# Designing a nanobody against an SGNH hydrolase-type esterase

## The starting interface

The target is an SGNH hydrolase-type esterase domain-containing protein from *Vagococcus elongatus*, and the binder is a nanobody (VHH). Nothing here is measured: all structures and effects on binding are model predictions.

Target sequence: MLVSKKGWNNLTKIILFGDSITAGWNEEGITDALTSKVAAIFPEDHIINAGIPGDTTSDGLKRLEAHVLRYQPDIVTLFFGANDVAIDRLISLNKYLANMVDIIEKIGPEKVILFSAPYTKQAIRKFDRPLSRCRKFSDGLAELAEEKGLPFVNVLDEMINSERADEWLQEDGLHFSDYGYQRLGELFTQKIMEKKRELNND

Starting binder: QVKLEESGGGLVQAGGSLRLSCAASGSTSGIDPMGWFRQAPGKEREFVADIFLLNGDTYYADSVKGRFTIYRDNYKNTVYLQMNSLKPEDTAVYYCNALIRGSSDEYWGQGTQVTVSS

A model of the two together, with the target as the first chain:
Amino acid sequence: MLVSKKGWNNLTKIILFGDSITAGWNEEGITDALTSKVAAIFPEDHIINAGIPGDTTSDGLKRLEAHVLRYQPDIVTLFFGANDVAIDRLISLNKYLANMVDIIEKIGPEKVILFSAPYTKQAIRKFDRPLSRCRKFSDGLAELAEEKGLPFVNVLDEMINSERADEWLQEDGLHFSDYGYQRLGELFTQKIMEKKRELNND
Amino acid sequence: QVKLEESGGGLVQAGGSLRLSCAASGSTSGIDPMGWFRQAPGKEREFVADIFLLNGDTYYADSVKGRFTIYRDNYKNTVYLQMNSLKPEDTAVYYCNALIRGSSDEYWGQGTQVTVSS
């Protein structure tokens, strides 16, 4: 028997919780575009993708028990916002933040990593997902994360500060390109690695 | 469209064992996980066990840990619940449940009665 002791390289149960971007949506439908990036860095861990196309934080809250809590995860990435900012979904910033607080509290704050709403390609999406709402929701979540001392990735800022924000996106201006998933995977794995170190140093 | 068909329920004395089966048919390619819930008379439906078909991970309610085992057929979309050391408190209608990866869609069987006599 090989000496692969769990005590040093503990198996971690990781749930990627979010919408179509988490689900790896492209022209072929649901794919492993995000999950594969995470699994490549953590091949011994249990990665569960709980992304559902079209979901808002309200939808996430409704399915939280069935898709997340039931499995007693160690780490949950919480990546909603791309649909909450959509004007026709009628979700205020206060509602988005209240939903996030409820989700965080039910999961356990020590388990979560927060990801902001992303940038959307404004040439296409300014009427349904204007940058002003993307910014408002991302800033609001950043403030919540700071107040609660939670790990946070500002996806909007990462996209804008790259000065190649449109390249992260497919032609529809919303779903992520192959380039976008490479970058998103790097953000996910960096934060998951930091969280795993935090859990293991106890 | 997914159809779930349970079997294996019945009457058993306390301390006994039963095995439930759930066969999924129809558009089954996206199912993950499959599992079991139960509902005793006058009570809310409660989670019993799940198995993730892709990686084999299993999850159990605290009330059944160590007594119940969920497992799958390697070549079929069929999931089994082995119930050992049964107690009168386990008396319920047992429902098979399936979730669809990437969807809020959820499917339920019609249920199978398990009765544990003292």
């Amino acid at each position: 028997m090989l000496v692969s002791k769990k005590g040093w390289n503990n198996l971690t149960k990781i749930i990627l919780f979010g919408d179509s971007i988490t689900a790896g949506w492209n022209e072929e439908g649901i794919t492993d575009a995000l999950t594969s990036k995470v699994a490549a860095i953590f091949p011994e861990d249990h990665i569960i993708n709980a992304g559902i196309p079209g979901d808002t934080t309200s939808d996430g809250l409704k399915r939280l028990e069935a898709h997340v809590l039931r499995y007693q995860p160690d780490i949950v990435t919480l990546f909603f916002g791309a649909n909450d900012v959509a004007i026709d979904r009628l979700i205020s910033l206060n509602k988005y933040l209240a939903n996030m607080v409820d989700i965080i509290e039910k999961i356990g704050p020590e388990k979560v990593i927060l990801f902001s709403a992303p940038y959307t390609k404004q040439a296409i999406r300014k009427f349904d997902r204007p940058l002003s709402r993307c910014r408002k929701f991302s800033d609001g979540l950043a403030e919540l994360a700071e107040e609660k001392g939670l790990p946070f990735v500002n996806v909007l800022d990462e996209m804008i500060n790259s000065e190649r924000a449109d390249e992260w996106l497919q032609e529809d201006g919303l779903h992520f390109s192959d380039y976008g998933y490479q970058r998103l995977g790097e953000l996910f794995t960096q934060k998951i690695m930091e969280k795993k170190r935090e859990l293991n140093n106890d | 469209q997914v159809k779930l068909e349970e079997s294996g329920g019945g009457l058993v004395q306390a301390g006994g064992s039963l095995r439930l089966s759930c066969a999924a048919s129809g558009s089954t390619s996206g199912i993950d996980p499959m599992g079991w819930f139960r509902q005793a008379p006058g009570k809310e439906r409660e989670f019993v066990a799940d198995i993730f078909l892709l990686n084999g991970d299993t999850y159990y309610a605290d009330s059944v840990k160590g007594r119940f085992t969920i497992y799958r057929d390697n070549y079929k979309n069929t999931v089994y619940l082995q119930m050992n050391s049964l107690k009168p408190e386990d008396t319920a209608v047992y429902y098979c449940n399936a979730l669809i990866r990437g969807s809020s869609d959820e499917y339920w069987g019609q249920g199978t009665q398990v009765t544990v006599s003292s």

Numbering is sequential along each chain and follows no antibody scheme.

The starting design sits across a helix and neighbouring strands of the target. Binder framework residues F37 and F47 rest against the target's helical R70. In CDR2, D50 forms a salt bridge with R70 and both hydrogen-bonds to and packs against target Y71. Binder F52 lies against target I48 and Y71, binder D57 hydrogen-bonds to target H46, and binder Y59 meets target K13 and Y71.

## CDR2 and CDR3 around the target helix

D50→E + F52→T + S103→G + S104→R, applied to the starting design, yields a looser predicted binder. The variant has no reliable pose. The edits lengthen the acid that reaches target R70 and Y71, remove the ring beside target I48, and replace CDR3 serines that only graze the target. Their effects cannot be separated, and the starting design is kept.

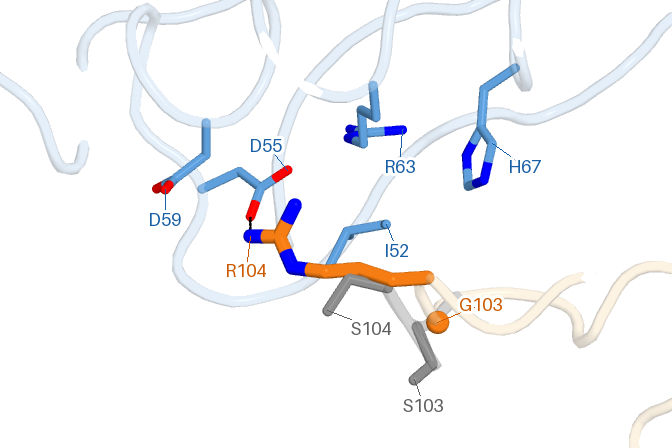
S104→R and S103→G near target I52, D55, D59, R63 and H67, with old side chains gray, new ones orange and target residues blue. In every panel, a dashed line is a polar contact in that particular model; the description keeps to bonds found in a majority of the models.

The L54→N variant is a better predicted binder than the starting design and is carried forward. This CDR2 position makes no lasting contact with either side chain, although a salt bridge appears elsewhere, between binder R101 and target D32. An exposed site may suit a polar amide better than leucine, but its own contacts do not explain the gain.

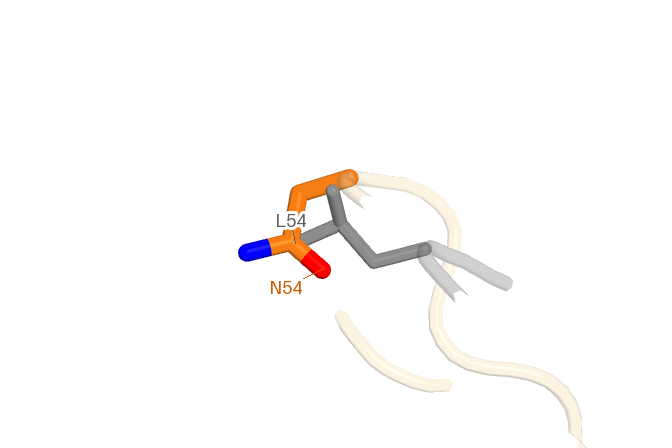
L54→N, with no target residue close enough to be drawn.

The next step is L99→R, which greatly improves predicted binding and is retained. In CDR3, the leucine only brushes target A66, H67, R70 and Y71. Arginine packs against H67 and hydrogen-bonds to H67, Y71 and the backbone of A66. Its reach and hydrogen-bond donors probably account for the gain, which comes despite the like charge of target R70 nearby and the loss of binder R101's salt bridge.

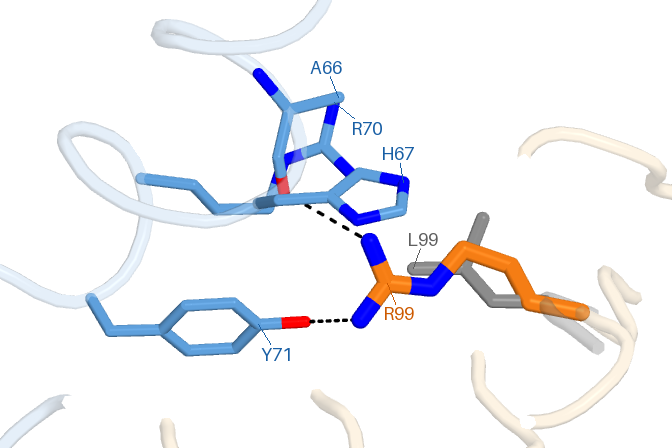
L99→R beside target A66, H67, R70 and Y71.

## The loops facing target I48, Y71 and I30

Introducing P33→L + D50→W + F52→H + G102→I brings a large decline in predicted binding. No dependable pose emerges, and the edits are dropped. Tryptophan replaces the acid bonded to target Y71, and histidine makes the ring against target I48 more polar. Bulk is also added at CDR1 P33, near target Y71, and at CDR3 G102, near target I30 and G51–P53. Crowding is a plausible cause.

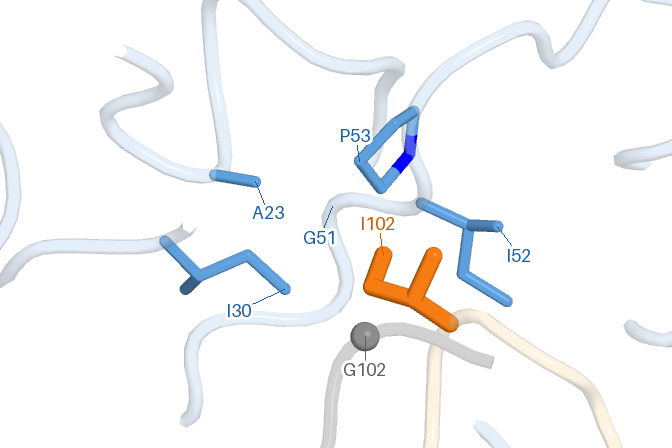
G102→I near target A23, I30, G51, I52 and P53, with the variant laid onto the earlier pose.

Following F52→Y + D57→G + R101→F + S104→G, the modelled complex is much less stable than with the best design so far. The variant cannot be placed with confidence and is set aside. It adds a hydroxyl to the ring against target I48 and Y71, removes the side chain on target H46, puts an aromatic where arginine meets target I30, and trims a peripheral serine. No single edit can be blamed.

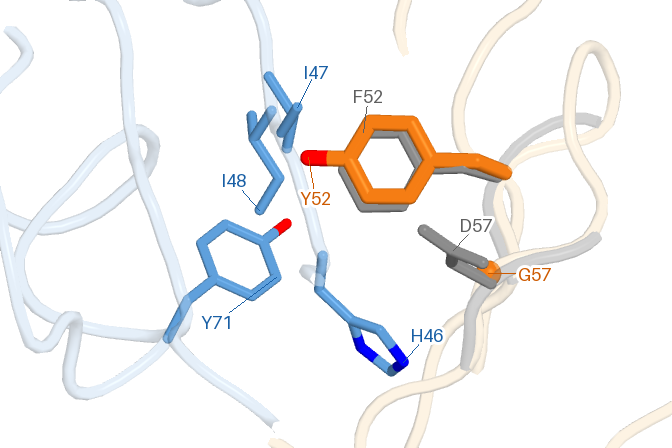
F52→Y and D57→G near target H46, I47, I48 and Y71, with the variant laid onto the earlier pose.

F52→Y + N55→V + R99→Q + G102→V yields a much looser predicted binder and is also discarded. The pose is again uncertain. Glutamine is shorter than arginine and may not span its hydrogen-bond partners on the target helix. However, the tyrosine and the valines, which add branched bulk near target I47 and I30, could also contribute.

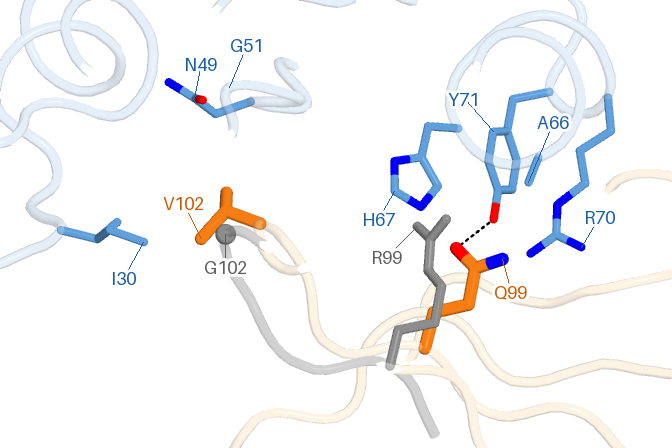
R99→Q and G102→V near target I30, G51, A66, H67, R70 and Y71.

## CDR1

The P33→G variant is predicted to bind far worse than the best design so far and is not kept. Proline makes only glancing contact with target Y71, and glycine makes none that persists. Binder R99 also loses its hydrogen bond to the target A66 backbone and its packing on H67. This suggests that proline helps position neighbouring binder residues.

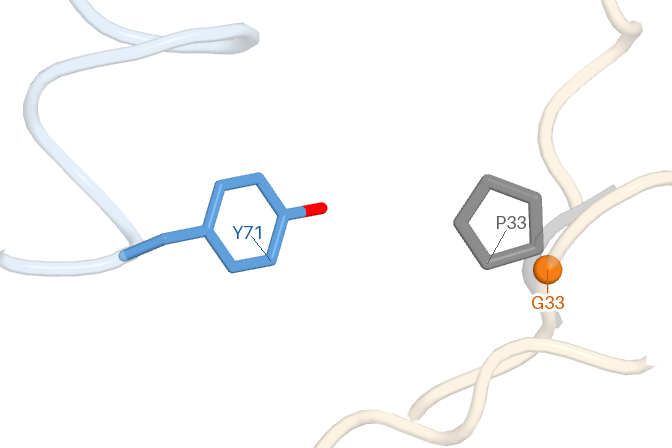
P33→G beside target Y71.

Next comes S29→F, which leaves predicted binding about the same. Neither side chain has a stable contact with the target, so the added ring apparently finds nothing to cover. The best design so far is unchanged.

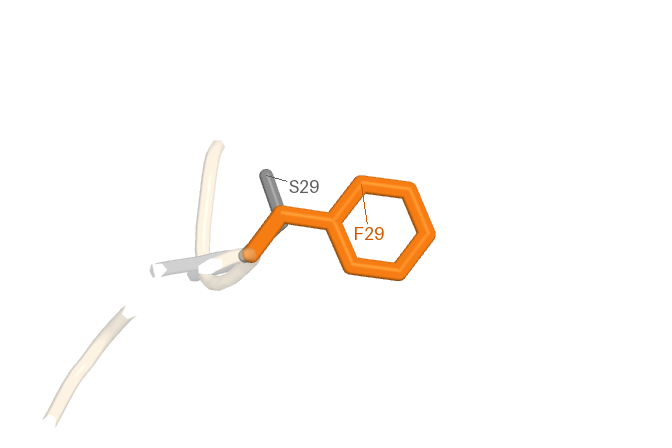
S29→F, with no target residue close enough to be drawn.

## Across the binding face

Introducing D50→T + D57→Q + R101→Q + G102→A produces a steep decline in predicted binding. The binder adopts a different pose, in which T50 has left target Y71 and Q57 has moved from target H46 to skim P53, G54 and R89. Binder Q101 packs on target A50, I52 and H67 and hydrogen-bonds to the G51 backbone, while binder A102 meets Y71. These contacts apparently do not replace the original ones, and the edits are dropped.

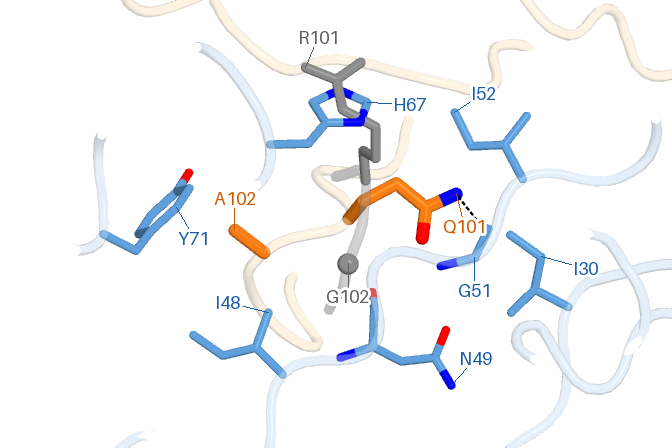
R101→Q and G102→A near target I30, G51, I52, H67 and Y71, with the old binder laid onto the new pose.

Following N54→F + R99→F + R101→M + S104→Y, the predicted complex is far less stable. The variant lacks a credible pose and is rejected. Phenylalanine cannot supply the side-chain hydrogen bonds that binder R99 makes to the target helix, which is a likely cost. The methionine near target I30 and the rings at outlying binder positions 54 and 104 are not tested separately.

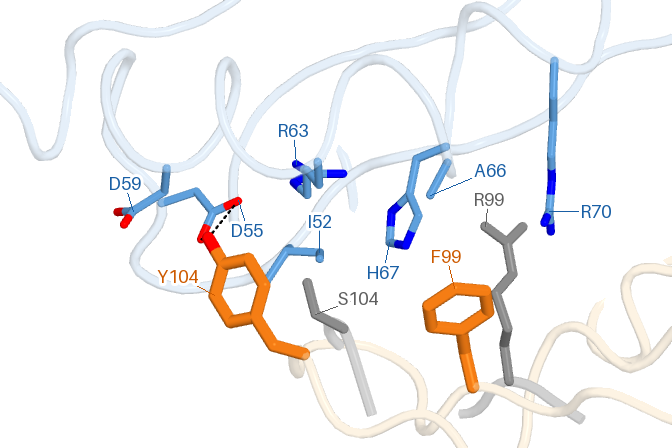
S104→Y and R99→F near target I52, R63, A66, H67 and R70.

F52→K, applied alone, yields a much looser predicted binder. The model finds no convincing pose, and phenylalanine stays. Lysine puts a flexible, charged chain where a nonpolar ring covers target I48 and Y71. The patch seems to need that ring, consistent with the poor showing of the threonine, histidine and tyrosine variants, although those carry other edits.

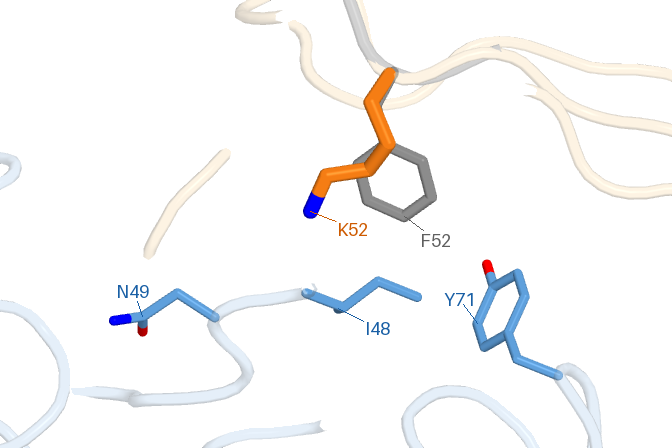
F52→K near target I48, N49 and Y71, with the variant laid onto the earlier pose.

The T58→I + Y59→M + R101→N + G102→A variant is a far worse predicted binder and is not carried forward. In CDR2, I58 loses threonine's light touch on target H46, while M59 meets the same target residues as tyrosine: K13, H46, I48 and Y71. In CDR3, N101 withdraws to the edge of target I30 as A102 settles against it. These modest changes do not readily explain so large a loss.

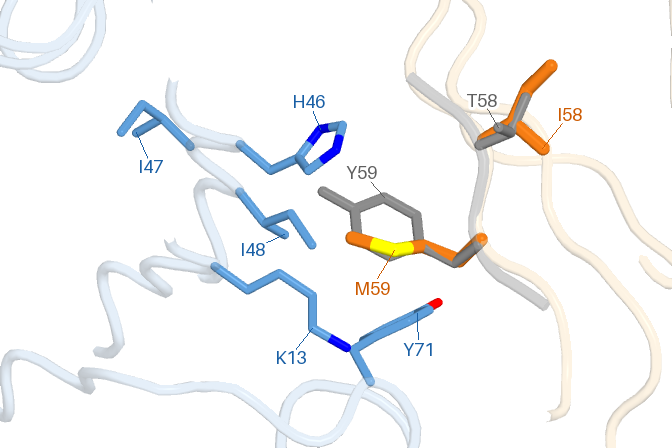
Y59→M and T58→I beside target K13, H46, I47, I48 and Y71.

The next step is P33→I, which greatly worsens predicted binding and is discarded. Isoleucine grazes target Y71 as proline does. Elsewhere, binder D57 gains a hydrogen bond to target H46, but binder D50 stops packing on Y71 and binder Y59 on I48. With both glycine and isoleucine unsettling other contacts, proline's constrained shape is probably what matters.

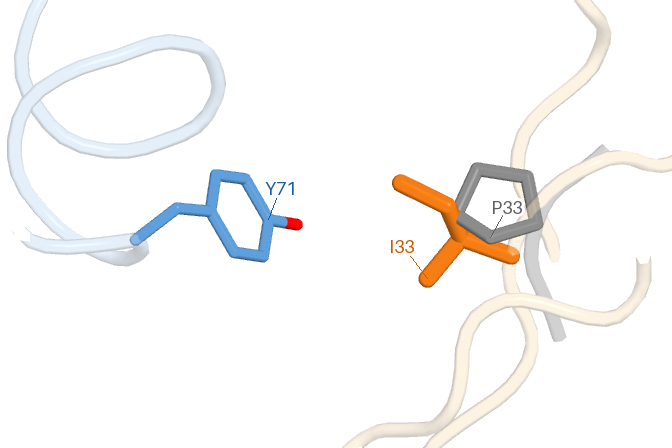
P33→I beside target Y71.

## The rim at target H46 and I30

Introducing S29→F + G30→S + D57→N + R101→L brings an improvement in predicted binding, and all four edits are kept. The CDR1 residues F29 and S30 stay clear of the target. Binder N57 preserves the packing on target H46 without a charge, and binder L101 offers target I30 a nonpolar partner in place of arginine. Either change could help, but neither is isolated. S29→F alone is roughly neutral in the earlier step.

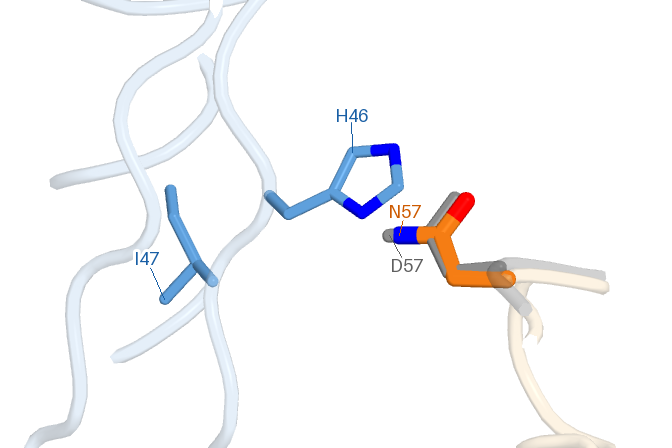
D57→N beside target H46 and I47.

Following Y59→F, the modelled complex is less stable, so tyrosine is retained. In the best design so far, binder Y59 hydrogen-bonds to target H46 and packs against I48 and Y71. Phenylalanine keeps that packing and also meets target K13, but loses the hydrogen bond. The missing hydroxyl is the likely cause.

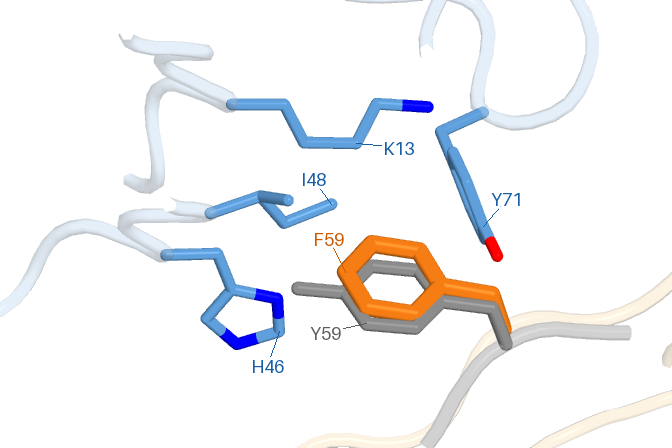
Y59→F beside target K13, H46, I48 and Y71.

## The resulting design

The best design overall carries S29→F + G30→S + L54→N + D57→N + L99→R + R101→L. It is predicted to bind far better than the start, with a confidently modelled interface.

Final binder: QVKLEESGGGLVQAGGSLRLSCAASGSTFSIDPMGWFRQAPGKEREFVADIFLNNGNTYYADSVKGRFTIYRDNYKNTVYLQMNSLKPEDTAVYYCNARILGSSDEYWGQGTQVTVSS

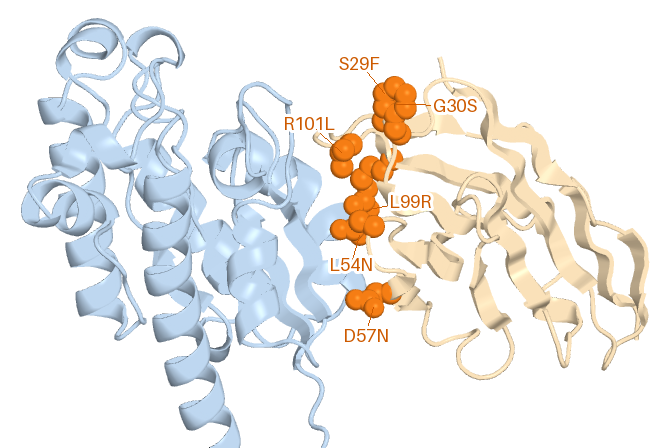
The whole final complex, with the target pale blue, the binder pale orange and side chains that differ from the start as orange spheres.

## What the target wants from a binder

The predictions favor a binder centred on target Y71 and the adjoining helix and strands. At binder position 99, they favor arginine, a long hydrogen-bond donor that reaches target Y71 and the A66 backbone while lying against H67. They favor phenylalanine at binder position 52, over target I48 and Y71, and tyrosine at 59, whose hydroxyl reaches target H46. Proline at binder position 33 appears to support this arrangement.

Binder D50 keeps its hydrogen bond to target Y71, though not its initial salt bridge, and is only ever replaced alongside other edits. Binder F37 and F47 cover target R70 but are untested. More tentatively, the predictions favor a neutral amide at binder position 57 beside target H46 and leucine at 101 against target I30. Asparagine is preferred to leucine at 54, away from the target.

The changes to avoid are replacing binder P33 or R99, putting a charge at binder position 52, and removing the hydroxyl at 59. Enlarging binder G102 also warrants caution, since every such variant fares poorly, although always in combination with other edits.